Interviewer: The target is a heterokaryon incompatibility domain-containing protein from Monosporascus: MPQGFQHVPLKLDRGIRVLDLLPSRKRGAPLQCKTREVRLGGRKVRYEALSYVWGARTGDCPIVCNDQELLVTPSCRDALIQLRRSFRIRTLWIDAICIDQSDSGAPERNEQVMLMGLIYHNATRVWKIISMLTKAGRSS

The starting nanobody, numbered sequentially along its chain, is: QVQLVESGGGLVQAEGSLRLSCLVSGDYFEFYLMGWYRQAPGKQREFVARINYEGTTKYADSVRGRFTISKDNSKKTLYLQMGSLQPEDTAVYYCRLVSYYAYWGQGTQVTVSS

Here is the predicted structure of the unmutated complex.
Amino acid sequence: MPQGFQHVPLKLDRGIRVLDLLPSRKRGAPLQCKTREVRLGGRKVRYEALSYVWGARTGDCPIVCNDQELLVTPSCRDALIQLRRSFRIRTLWIDAICIDQSDSGAPERNEQVMLMGLIYHNATRVWKIISMLTKAGRSS
Amino acid sequence: QVQLVESGGGLVQAEGSLRLSCLVSGDYFEFYLMGWYRQAPGKQREFVARINYEGTTKYADSVRGRFTISKDNSKKTLYLQMGSLQPEDTAVYYCRLVSYYAYWGQGTQVTVSS
């Protein structure tokens, strides 16, 4: 098994991780992203949030995050491909990535779950993921 | 489609050196996150080294200072230079890369004798 993905722990009061999705002019180039900690509600903190139906916490589709392999669902990967810009970073919040899903991360995760309403409220935009293609459970 | 062809394994005496190569047939070689893993008999496959698209490297603590990962974008080849080899380094070594899919090579055996 490849080495598991590990986050750097959050340090700030009301800190959250945001995901910088790196641009690519080459449509077929692999997805690259990096996380950073920001203070929720802080000055000049801007991000877009992804909202999707919860499924398995991990998938079998790899992406590169913080120079580590991170497995995501096909719907998450497809959303990232669609949202990636040609020349500019897109800053995102995605619970499956930005919240530490590890067993050792449970205290931090509990705090982040309590903040989720505020995280979505403070996003500049919320993208609803309906690329499951089944349309069952579609959100409007 | 991406294919990985590993070479360079073999039998070597302790304190010796080997260089592993992994030839990659992918269109986006320079952008891949690539690495080497190894699996000793009766053990789980473990991380050895990786290199990102900018050339930044990371090593497992057990090999730091003895192994060097590098790549040649023009030859689409990933390398692992292994020095100061010890019997504990005996394993099948696998090339791995990450794109939209993760790929493993077939592995190459490295055996370090005392």

Designer: Every structure and outcome here comes from computational prediction, not from measurement.

Interviewer: What do L33Q, Y53F and Y101H do, one in each of the binder's CDR loops?

Designer: Their predicted effect is strongly negative. At the start, binder L33 rests against target V64 and Q68, Y53 meets target Q32, and Y101 grazes target P62. The variant has no reliable pose, so its contacts are unknown and no single substitution can be blamed.

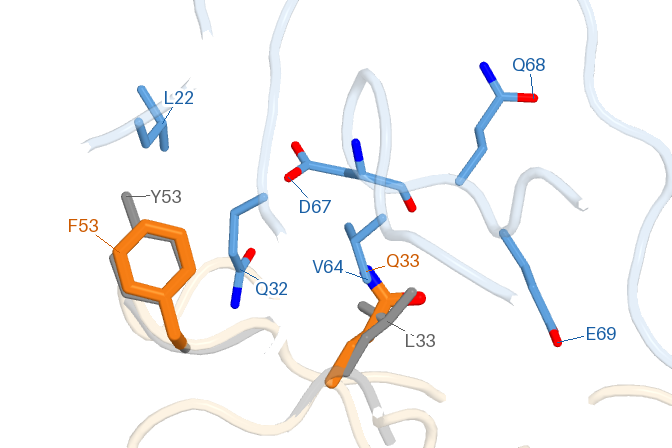
L33Q and Y53F near target Q32, V64 and Q68, with old side chains gray, new ones orange and target residues blue. These views use one predicted model apiece and draw its polar contacts as dashes; the text goes by what most predictions agree on, which may be fewer bonds.

Interviewer: What about N52Q in CDR2 with S99T in CDR3?

Designer: That is a far poorer predicted binder than the start. Binder N52 hydrogen-bonds to target D67, while S99 hardly reaches the target. Glutamine's extra carbon might misplace the amide, but the new pose is too uncertain to tell.

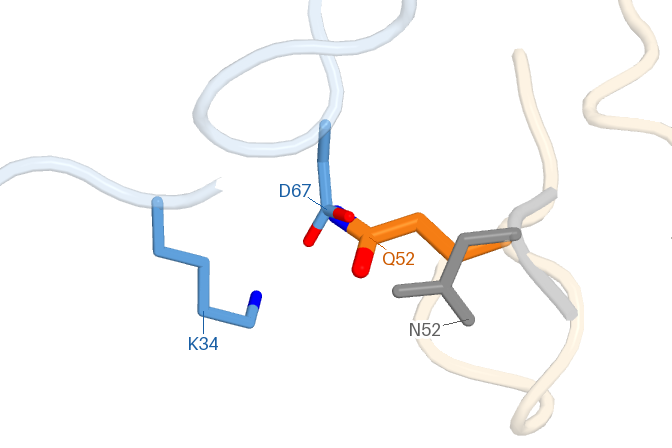
N52Q laid onto the starting pose, near target K34 and D67.

Interviewer: And Y28I with F31H, both in CDR1?

Designer: They are expected to hurt. Binder Y28 lies along target K26, G28, A29 and P30, and F31 also covers target K26 and P30. Branched isoleucine and polar histidine may fit that loop less well, though the variant cannot be placed with confidence.

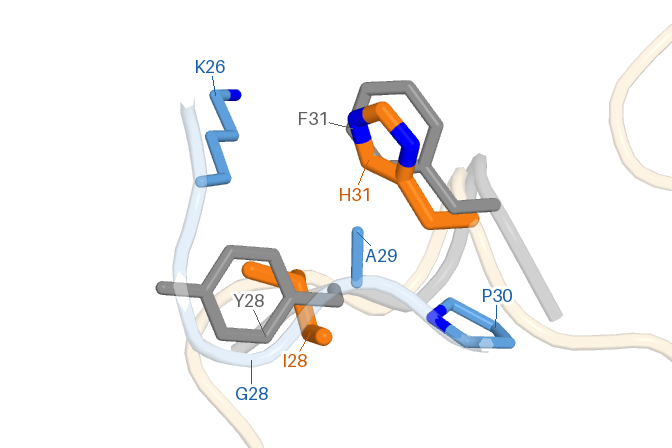
Y28I and F31H beside target K26, G28, A29 and P30.

Interviewer: How do R96Q and Y100K fare in CDR3?

Designer: The predicted effect is large and negative. Binder R96 forms a salt bridge with target E69. Binder Y100 hydrogen-bonds to target R84 and the backbone of R27 and A29, and leans on the target's helical R77 and I81. The substitutions remove one positive charge and add another elsewhere, and no dependable pose shows which matters.

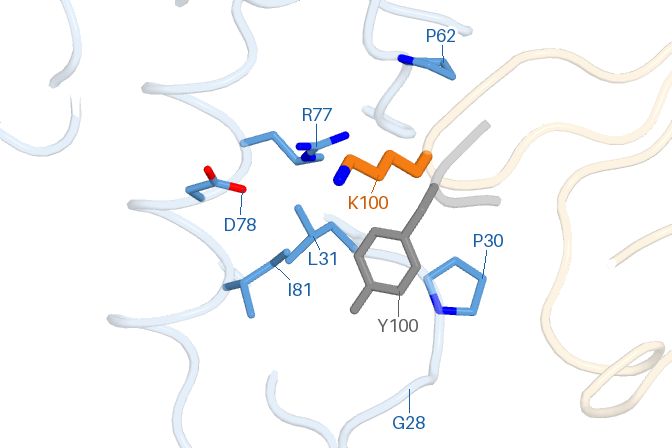
Y100K laid onto the starting pose, near target P30, R77 and I81.

Interviewer: What happens with L33Y, Y53H and V98N?

Designer: They make a poorer predicted binder, with an uncertain pose. Binder V98 sits against P62, V64 and E69 on the target's strands, and L33 shares target V64. A bulky tyrosine and a polar asparagine may suit this partly nonpolar patch badly, though Y53H could contribute.

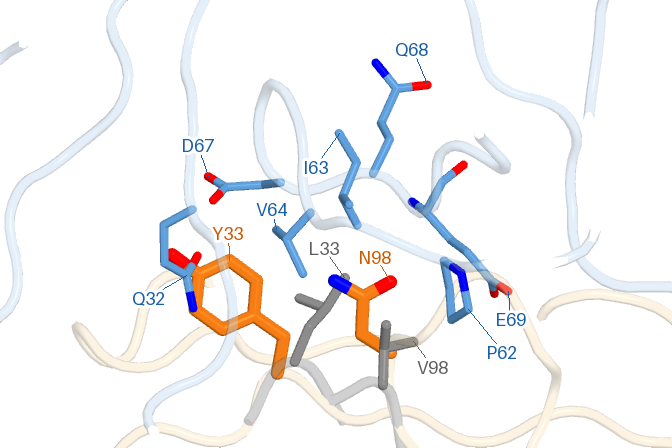
V98N and L33Y laid onto the starting pose, near target P62, V64 and Q68.

Interviewer: And L33T alone?

Designer: It is expected to hurt badly. No trustworthy pose emerges, but here the loss belongs to one position. Threonine is shorter and more polar, so I infer that leucine's shape and nonpolar reach toward target V64 and Q68 matter.

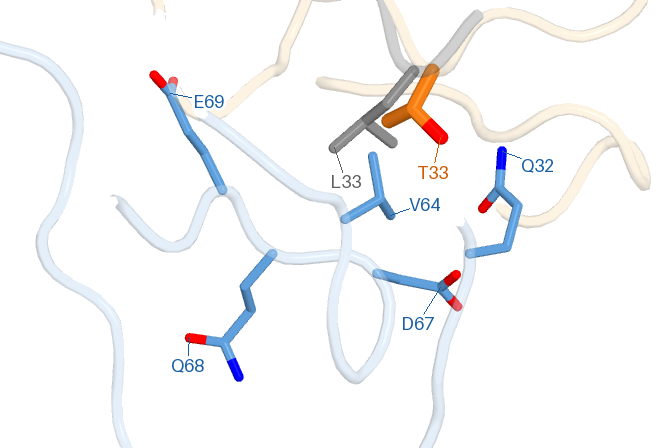
L33T laid onto the starting pose, near target V64 and Q68.

Interviewer: What about F31L, L33P and A102L?

Designer: Their predicted effect is negative. Binder F31 loses the ring that meets target K26 and P30, while A102, which only brushes target P62 and E69, grows. Proline removes the binder's L33 side chain and may strain the backbone, but without a settled pose the cause stays open.

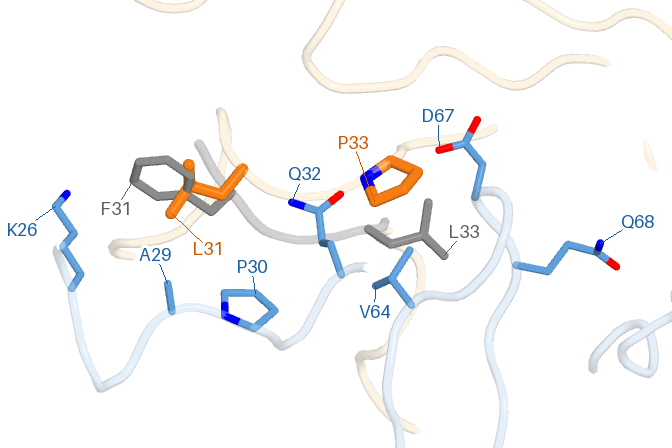
L33P and F31L near target K26, P30, V64 and Q68.

Interviewer: How does F31E with R96Y do?

Designer: It is a much poorer predicted binder, with no clear placement. A charge replaces the binder's nonpolar ring beside target P30, and tyrosine cannot keep the salt bridge to target E69. This variant does not separate those effects.

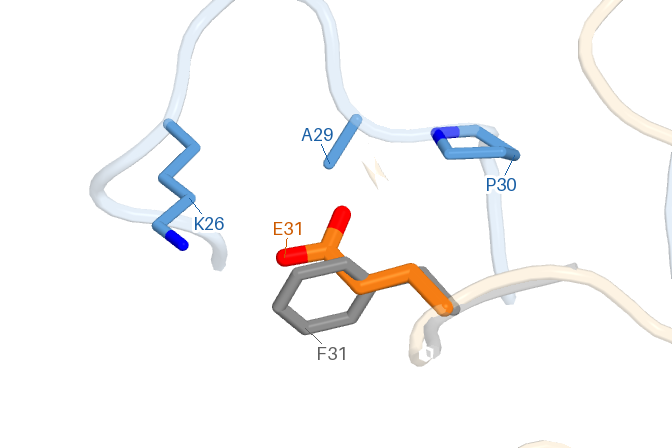
F31E laid onto the starting pose, near target K26, A29 and P30.

Interviewer: And Y28Q, F31Y and Y100M together?

Designer: The combination is expected to hurt. All three original binder rings touch target P30, and methionine lacks the hydrogen-bonding hydroxyl of Y100. Losing that polar tip may contribute, but the new contacts cannot be read reliably.

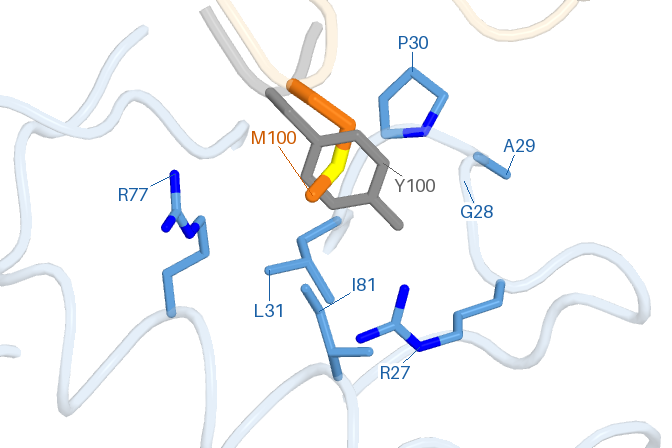
Y100M near target R27, A29, R77 and I81.

Interviewer: What does V98Y do by itself?

Designer: Its predicted effect is strongly negative, and no convincing pose remains. Tyrosine is probably too large for the space valine fills against target P62, V64 and E69. The start is still the best design so far.

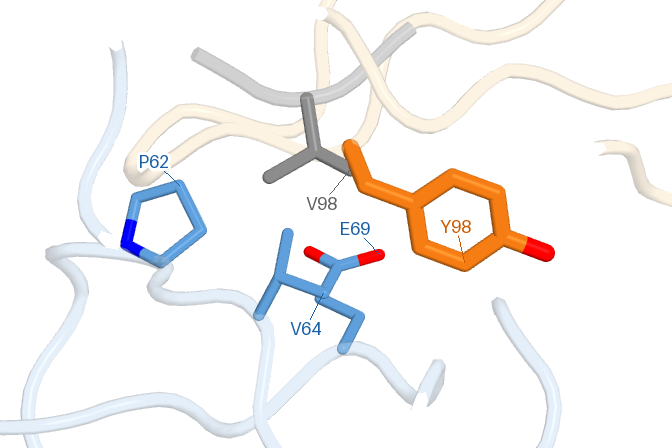
V98Y laid onto the starting pose, near target P62, V64 and E69.

Interviewer: What about F31M in CDR1 with R50K in CDR2?

Designer: That is a better predicted binder, and it becomes the best design so far. Binder M31 keeps the contact with target P30 and its backbone hydrogen bond to target Q32, trading target K26 for A29. Binder K50 still bonds to the backbone of target D67 but stops packing against it, and Y100 loses target P30. Flexible, nonpolar methionine may suit the loop, but the contacts do not clearly explain the gain.

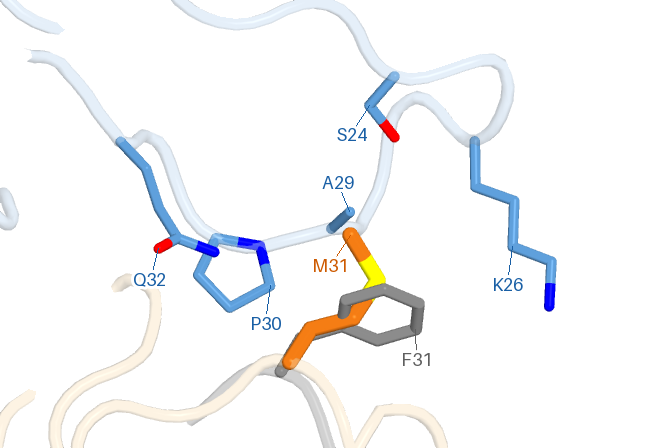
F31M near target K26, A29, P30 and Q32.

Interviewer: On that design, what do E30D and Y101R do?

Designer: They are expected to hurt greatly, so neither is kept. Binder E30 has no steady target contact, and Y101 only skims target P62. Those sparse contacts do not explain why the variant lacks a reliable pose.

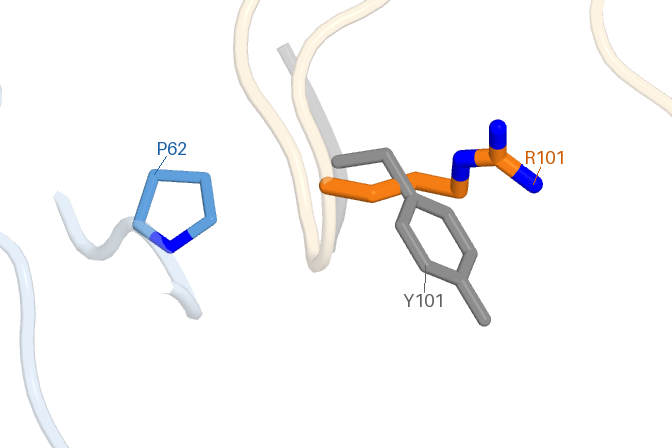
Y101R near target P62.

Interviewer: And Y100Q alone?

Designer: The predicted effect is positive, and it carries forward. Binder Q100 keeps the hydrogen bonds to the backbone of target R27 and A29, and the contact with target G28. It gives up target L31, R77, I81 and R84, while binder M31 loses its bond to target Q32. I infer that bonding to the loop's backbone matters more than the ring, though that does not explain an improvement.

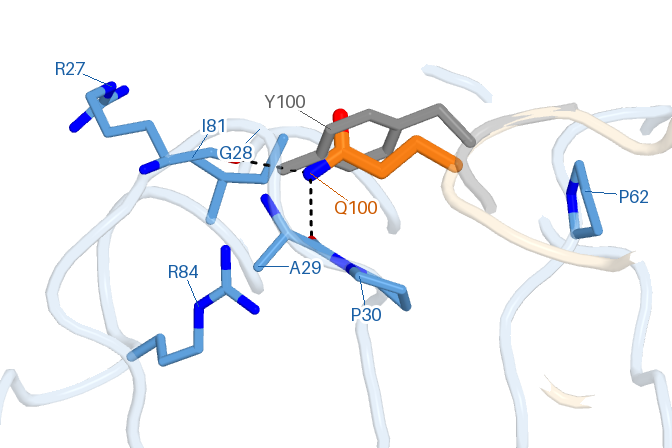
Y100Q near target R27, G28, A29 and R84.

Interviewer: How do Y28M and Y101Q fare?

Designer: They are expected to help, and both join the best design so far. Binder M28 still lies along target K26, G28 and A29 but leaves P30. Binder Q101 only grazes target P62, and L33 loses target Q68. Methionine seems an adequate nonpolar cover for the loop, but the source of the gain is unclear.

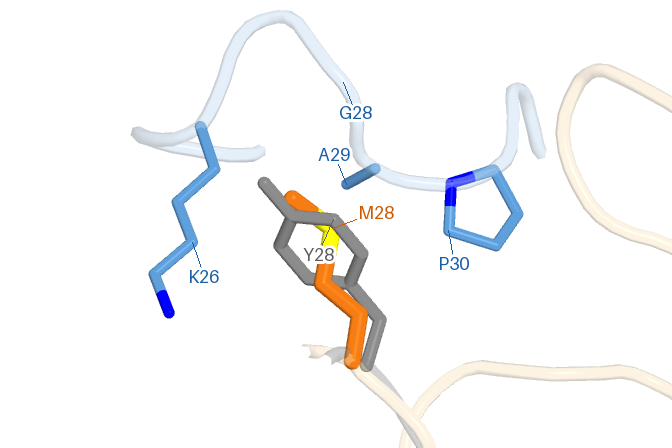
Y28M beside target K26, G28, A29 and P30.

Interviewer: What about Y53S, R96Y and A102Y?

Designer: They give a better predicted binder, and all are kept. Binder S53 largely gives up tyrosine's contacts with target L22 and Q32. Binder Y96 loses target P2 and the salt bridge, instead packing against and hydrogen-bonding to target E69. Binder Y102 also bonds to that glutamate and covers target P62, E69 and L71, far beyond alanine's reach.

Elsewhere, binder D27 gains a salt bridge with target K26, L33 reaches target E69, and K50 bonds to target Q68. Binder K50 and N52 lose their bonds to target D67, and M31 leaves target A29. Fuller coverage around target E69 may explain the gain, but no substitution earns sole credit, and R96Y fares badly when paired with F31E.

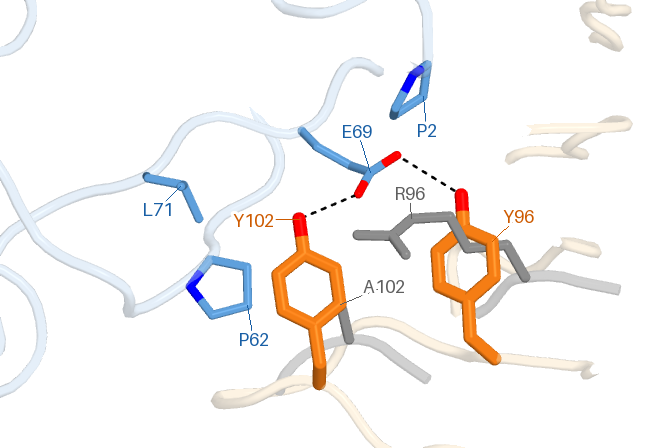
A102Y and R96Y near target P2, P62, E69 and L71.

Interviewer: Which design is best overall?

Designer: That last one, a far better predicted binder than the start, with a confidently modelled interface. It carries Y28M, F31M, R50K, Y53S, R96Y, Y100Q, Y101Q and A102Y: QVQLVESGGGLVQAEGSLRLSCLVSGDMFEMYLMGWYRQAPGKQREFVAKINSEGTTKYADSVRGRFTISKDNSKKTLYLQMGSLQPEDTAVYYCYLVSQQYYWGQGTQVTVSS

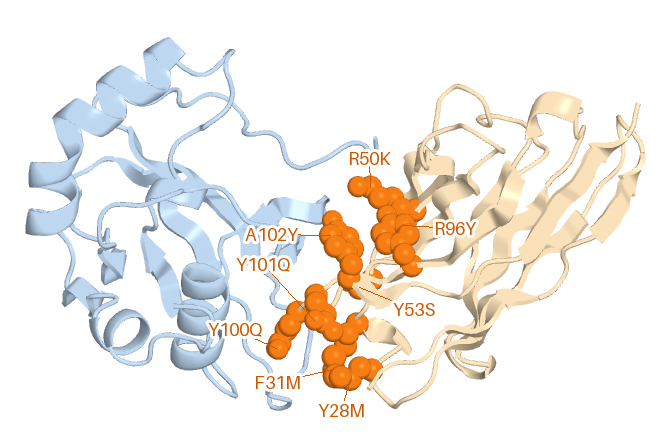
The final complex, with the target pale blue, the binder pale orange and side chains that differ from the start as orange spheres.

Interviewer: What does this target want from a binder?

Designer: The predictions favor covering two patches. Along the target's K26 to P30 loop, they favor flexible nonpolar side chains at binder 28 and 31, with glutamine at 100 bonding to the target backbone and D27 pairing with target K26. On the target's strands, they favor aliphatic binder L33 and V98 against target V64 and P62, with binder K50, Y96 and Y102 offering charge and hydrogen bonds to target E69. Most of these preferences rest on combined substitutions.

The clearest things to avoid are a short polar residue such as threonine at binder 33 and a bulky ring at 98. Variants containing N52Q, Y100K, Y100M or Y101R also fare poorly, though always alongside other substitutions.